User: The target is the trimeric autotransporter adhesin YadA-like C-terminal membrane anchor domain-containing protein.

Target sequence: MKQRLDKTERRLNAGIAGVTALASIPYVPGSTFSYGIGGGNYRDGNALAAGVQFRTSASTNVRVNVSWDSAGNSAAGVGFAGGW

Starting minibinder: SEEEVEEMAEDLLEQAEDNIENRGIARSMVINALRPFLAVLRALEEYGMEPIEMMIEAVEIVLAELEANQ

Structure prediction before any mutation:
């Protein structure tokens, strides 16, 4: 029981670090194409993320991100934004 | 162009090294994050976007550098 809880906690901490890393990519505003790397730490977990962001029209863009965490898991994200 | 790819690779390497030095992120984690990123970029390559093709080349350069200096 305790071993499973400790393993689960490590996986959760790593996952949170992964989300933190995805959120930390410092994309360059105003660029037609932007890229970056972000990192994250949470308790005993850490992670790194990388991504690209590109403009799909004068008022829209798309972002694609991937992360790898200290528990050995990867995550991916896709975002789309528009404005006027 | 080949100069633009090299500049992208240098910028990515600088960002990766900053995370290693300033956040305590292991070099192996950087390598393991860039591999799935490269896989996603290769999936996007089929749409013929030049910046994606340049990013693939830049990531390959960075991976080669990091693996050589482990």
């Amino acid at each position: 029981m305790k071993q499973r809880l400790d393993k689960t906690e490590r996986r959760l901490n790593a996952g949170i670090a992964g989300v933190t890393a995805l959120a930390s990519i410092p994309y360059v505003p105003g660029s037609t194409f932007s890229y970056g790397i972000g990192g994250g730490n949470y308790r005993d977990g850490n992670a790194l993320a990388a991504g690209v962001q590109f403009r799909t029209s004068a008022s829209t863009n798309v972002r694609v991100n991937v992360s790898w965490d200290s528990a050995g898991n990867s995550a991916a994200g896709v975002g789309f934004a528009g404005g006027w | 162009s080949e100069e633009e790819v090299e500049e992208m690779a240098e910028d990515l390497l600088e960002q990766a090294e900053d995370n290693i030095e300033n956040r305590g992120i292991a070099r192996s984690m950087v390598i393991n994050a860039l591999r799935p990123f490269l896989a996603v970029l290769r999936a996007l390559e089929e749409y013929g976007m030049e910046p994606i093709e340049m990013m693939i080349e830049a990531v390959e350069i960075v991976l080669a550098e990091l693996e050589a200096n482990q």

Reply: Every structure and effect on binding described here is computed, not measured.

User: Binder Val30, in helix 2, rests against target Leu48. Would p.Val30Phe be a step backward?

Reply: Yes, predicted binding worsens. The variant has no reliable modelled placement, perhaps because the ring is too bulky beside Leu48. The starting design remains the running best.

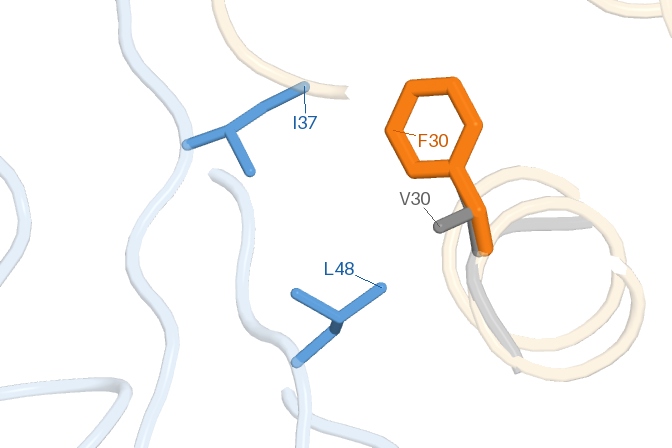
The p.Val30Phe change near target Ile37 and Leu48, with the old side chain gray, the new one orange and target residues blue. Each close-up shows one of several predicted models, with close polar atoms joined by dashes; the description keeps to bonds found in a majority of the models.

User: In binder helix 2, Ala33 touches target Leu48 and Pro36 touches target Val66. Is binding preserved with p.Ala33Leu plus p.Pro36Gln?

Reply: Preserved and improved, in the prediction, so both carry forward. Leu33 spans target Leu48, Ala49, Ala50, Ser67 and Trp68, while Gln36 meets target Val66, Trp68 and Ser74. Binder Asp11 loses its hydrogen bond to target Tyr35. Leucine may fill empty space and removing proline may steady the helix, but neither can be credited alone.

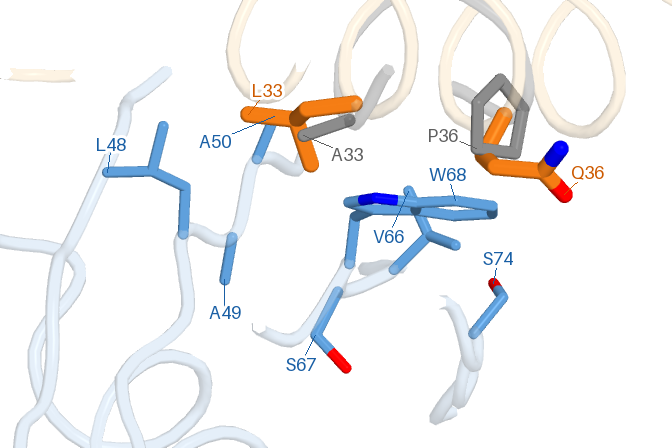
The p.Ala33Leu and p.Pro36Gln changes with target Leu48, Val66, Trp68 and their neighbours.

User: Binder Gln15, in helix 1, now makes no lasting target contact. Is binding worse or better with p.Gln15Met?

Reply: Better, as modelled, and the change is kept. Met15 lies against target Ile37, and binder Asp11 regains its hydrogen bond to target Tyr35. A flexible nonpolar side chain probably suits isoleucine better than an amide does.

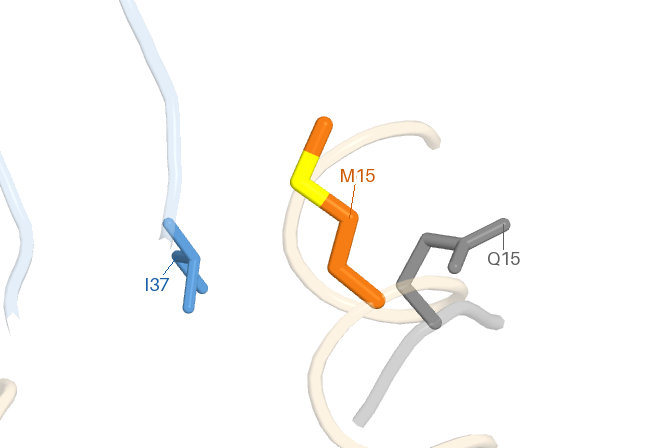
The p.Gln15Met change beside target Ile37.

User: Binder Leu33 covers target Leu48 to Ala50 and Val66 to Trp68. True or false: the p.Leu33Val variant binds less tightly than the running best.

Reply: False; predicted binding is roughly equal. Valine gives up target Ala50 and Val66 but holds the rest, suggesting a smaller aliphatic group suffices. Leu33 stays.

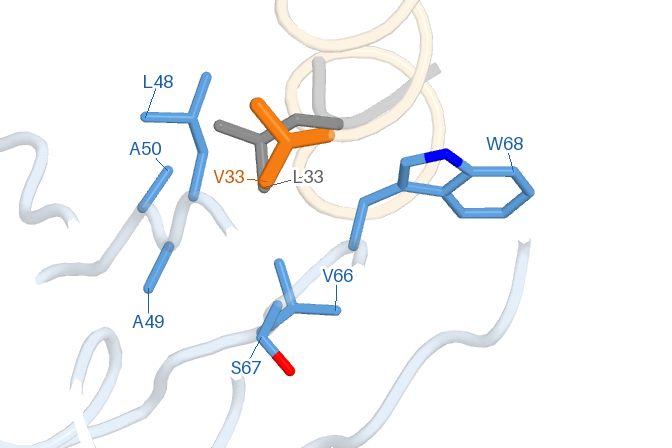
The p.Leu33Val change among target Leu48 to Ala50 and Val66 to Trp68.

User: Binder Met49, in a loop, touches target Phe54. Could you say whether p.Met49Ser is favourable?

Reply: It is predicted to be neutral. Serine lets go of Phe54, so that contact probably contributes little. Met49 stays.

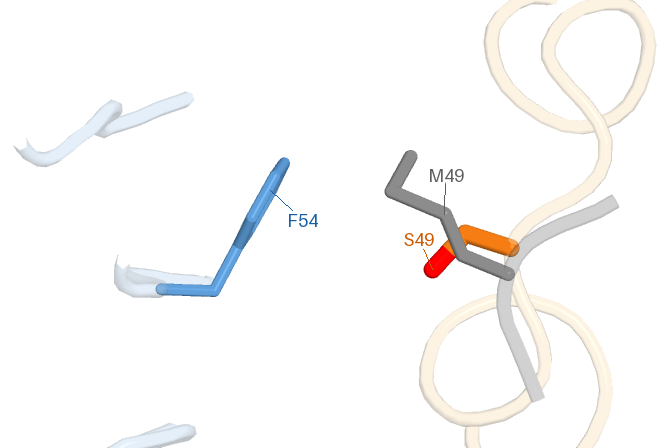
The p.Met49Ser change near target Phe54.

User: Binder Leu12, in helix 1, grazes target Tyr35 and Ile37, and binder Met49 still meets target Phe54. Would p.Leu12Tyr with p.Met49Ile be a step backward?

Reply: Yes, computed binding worsens greatly, and neither is kept. Tyr12 contacts target Tyr35, Gly36 and Ile37 and hydrogen-bonds to the Gly36 backbone, while Ile49 retains target Phe54. Binder Gln36 loses target Val66, but the contacts don't explain so large a drop or show which change causes it.

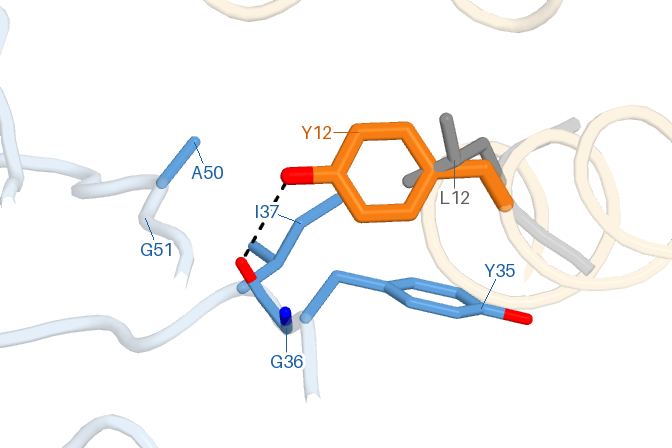
The p.Leu12Tyr change with target Tyr35, Gly36, Ile37, Ala50 and Gly51.

User: Binder Leu33 bridges the target strands carrying Leu48 and Trp68. Is binding preserved in the p.Leu33Tyr variant?

Reply: No, it is predicted to fall sharply. No dependable bound arrangement emerges, possibly because a rigid phenol cannot fit where leucine and valine do. Leu33 stays.

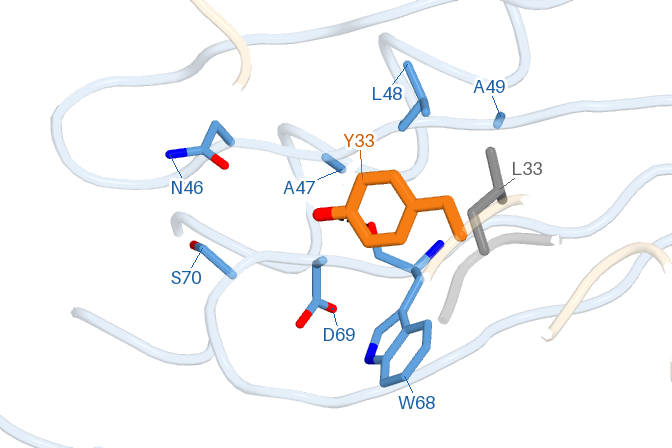
The p.Leu33Tyr change near target Asn46 to Ala49 and Trp68 to Ser70.

User: Binder Phe37, in helix 2, lies over target Ala50, Gly51, Val52 and Val66. Is binding worse or better with p.Phe37Leu?

Reply: Much worse, by prediction. Leucine keeps Ala50 and Val66 but misses Gly51 and Val52. Glycine has no side chain and likely leaves a hollow that the ring covers better. Phe37 stays.

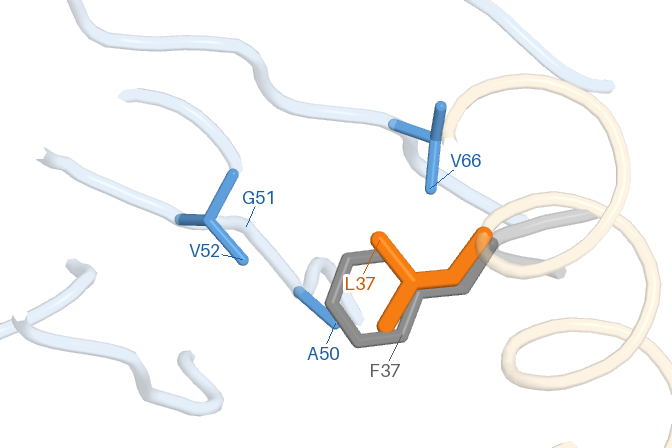
The p.Phe37Leu change over target Ala50, Gly51, Val52 and Val66.

User: Binder Leu12 only brushes target Tyr35 and Ile37. True or false: the p.Leu12Arg variant binds less tightly than the running best.

Reply: True, it is expected to bind far less tightly, and is dropped. Its position on the target is uncertain; burying a charge against this largely nonpolar patch may be costly.

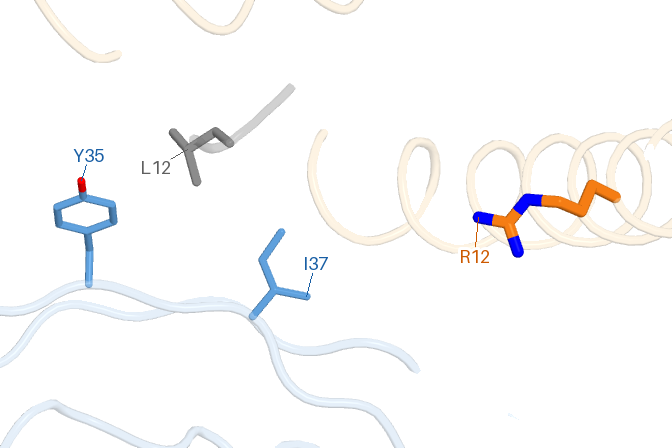
The p.Leu12Arg variant laid onto the earlier design's pose, beside target Tyr35 and Ile37.

User: Binder Ile25, in a loop, just reaches target Leu48. Is p.Ile25Met a favourable change?

Reply: Neither favourable nor harmful, as computed. Met25 settles against target Asn46 and Leu48, but restraining its flexible side chain may offset the added contact. Ile25 stays.

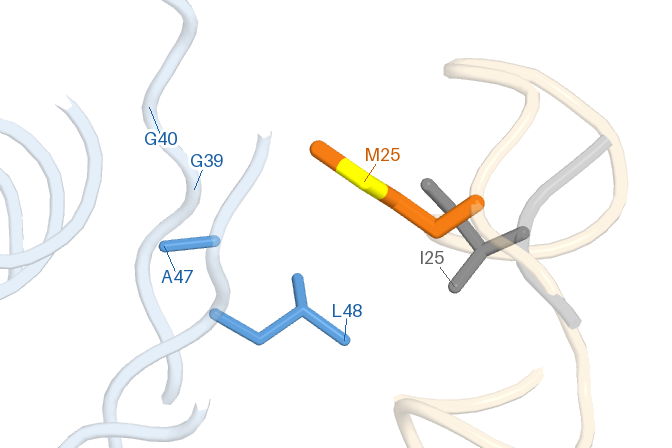
The p.Ile25Met change with target Gly39, Gly40, Ala47 and Leu48.

User: Binder Asn32, in helix 2, leans on target Trp68. Would p.Asn32Tyr be a step backward?

Reply: Yes, modelled binding worsens, so Asn32 stays. Tyrosine also touches Trp68, while binder Leu33 loses target Val66. The larger ring may nudge the helix out of place.

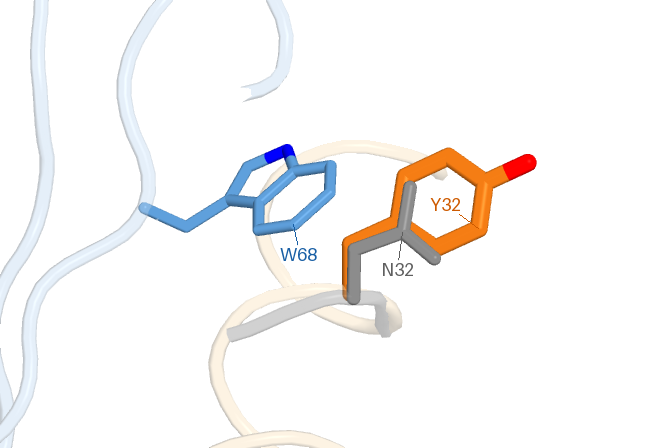
The p.Asn32Tyr change beside target Trp68.

User: Binder Leu33 still sits amid target Leu48, Ala50, Val66 and Trp68. Is binding preserved with p.Leu33His?

Reply: No, predicted binding is greatly reduced, and the change is dropped. The variant cannot be placed with confidence. As with tyrosine, a flat ring with polar atoms seems ill-suited to this site.

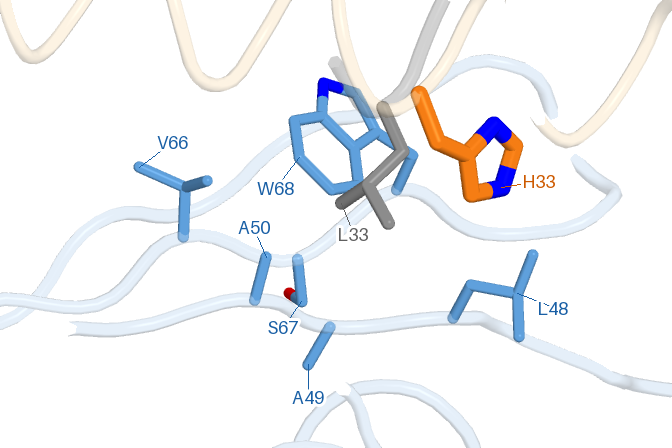
The p.Leu33His change among target Leu48 to Ala50 and Val66 to Trp68.

User: Binder Pro51 and Ile52, in helix 3, both contact target Phe33. Is binding worse or better with p.Pro51Leu plus p.Ile52Val?

Reply: Far worse, as modelled, and neither is kept. Leu51 still reaches target Phe33, but Val52 has no steady partner, and binder Gln36 loses target Val66. The shorter side chain or the loss of proline near the helix start could be responsible.

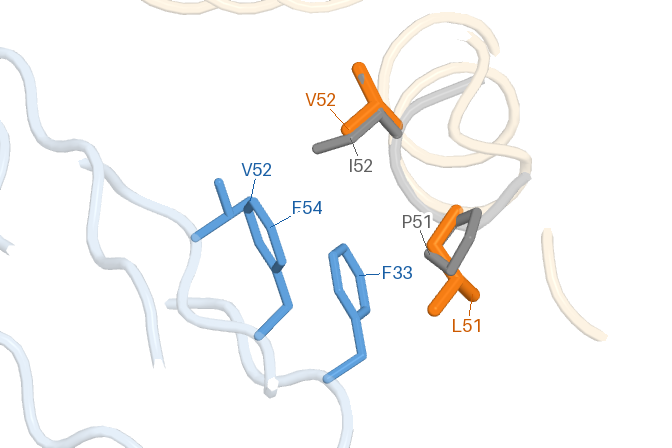
The p.Pro51Leu and p.Ile52Val changes near target Phe33, Val52 and Phe54.

User: In binder helix 1, Met15 touches target Ile37, while Arg23 has no stable target contact. True or false: with p.Met15Gln and p.Arg23Gly, binding is weaker than in the running best.

Reply: True, according to the prediction, so both are dropped. Gln15 only skims Ile37, and Gly23 makes no lasting contact. This fits the earlier preference for methionine, though glycine may also loosen the helix.

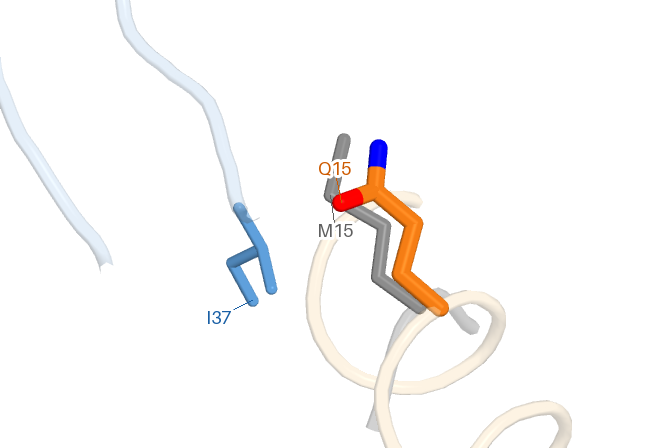
The p.Met15Gln change beside target Ile37.

User: Binder Asn19, in helix 1, lightly touches target Leu48. Could you say whether p.Asn19His is favourable?

Reply: Yes, it is predicted to be favourable and joins the running best. His19 rests on target Gly38 and Leu48. Binder Leu12 and Met15 gain contact with target Tyr35, although binder Leu41 loses target Val52. The ring probably covers the space above glycine and helps seat helix 1.

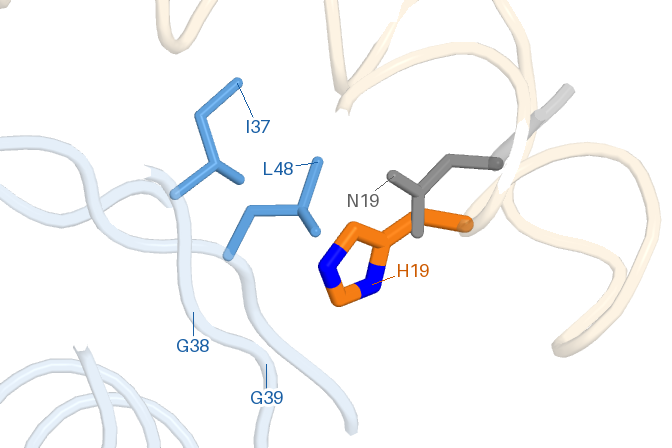
The p.Asn19His change with target Ile37, Gly38, Gly39 and Leu48.

User: Binder Leu12 now sits against target Tyr35 and Ile37. Would p.Leu12Pro be a step backward?

Reply: Yes, a large one in predicted binding, so Leu12 stays. Proline loses both contacts, binder Met8 leaves target Phe33 and Tyr35, and binder Asp11 loses its hydrogen bond. Lacking a backbone amide hydrogen, proline likely distorts helix 1.

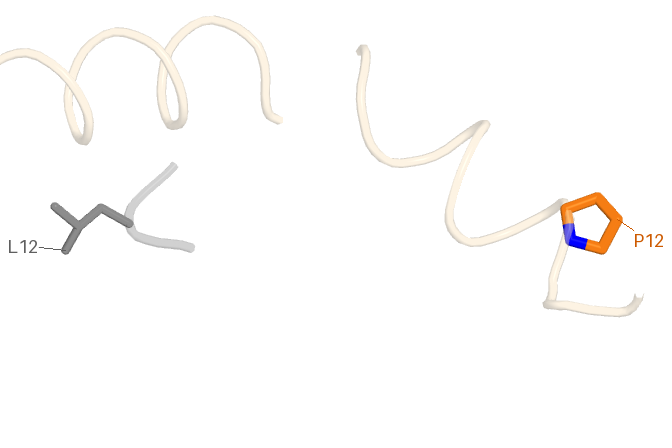
The p.Leu12Pro change, with the old binder laid onto the new pose and no target residue close enough to draw.

User: Which design is best overall?

Reply: The one carrying p.Gln15Met, p.Asn19His, p.Ala33Leu and p.Pro36Gln. Its predicted binding is far better than the starting design's, and its interface is modelled confidently.

Final sequence: SEEEVEEMAEDLLEMAEDHIENRGIARSMVINLLRQFLAVLRALEEYGMEPIEMMIEAVEIVLAELEANQ

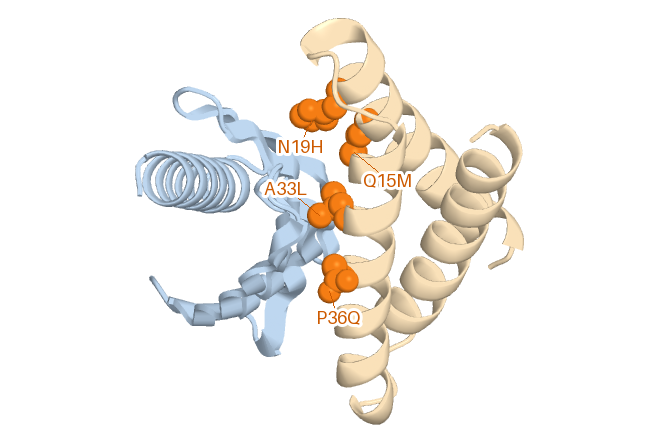
The whole final complex, with the target pale blue, the binder pale orange and side chains that differ from the start as orange spheres.

User: What does this target want from a binder?

Reply: The predictions favour mostly nonpolar side chains fitted to its glycine- and alanine-rich strands. On binder helix 2, that means aromatic Phe37 over target Gly51 and Val52, and leucine or valine at position 33 between target Leu48 and Trp68. On helix 1, they favour Leu12 and Met15 against target Tyr35 and Ile37, and His19 over target Gly38. Binder Pro51 and Ile52, by target Phe33, are best kept, though they are only tested together, and Gln36 has no separate test.

They disfavour phenylalanine at binder position 30, tyrosine at 32, polar rings at 33, leucine at 37, and arginine or proline at 12. The single changes at loop positions 25 and 49 make little predicted difference, so fit over the strands appears to matter more than simply adding contacts.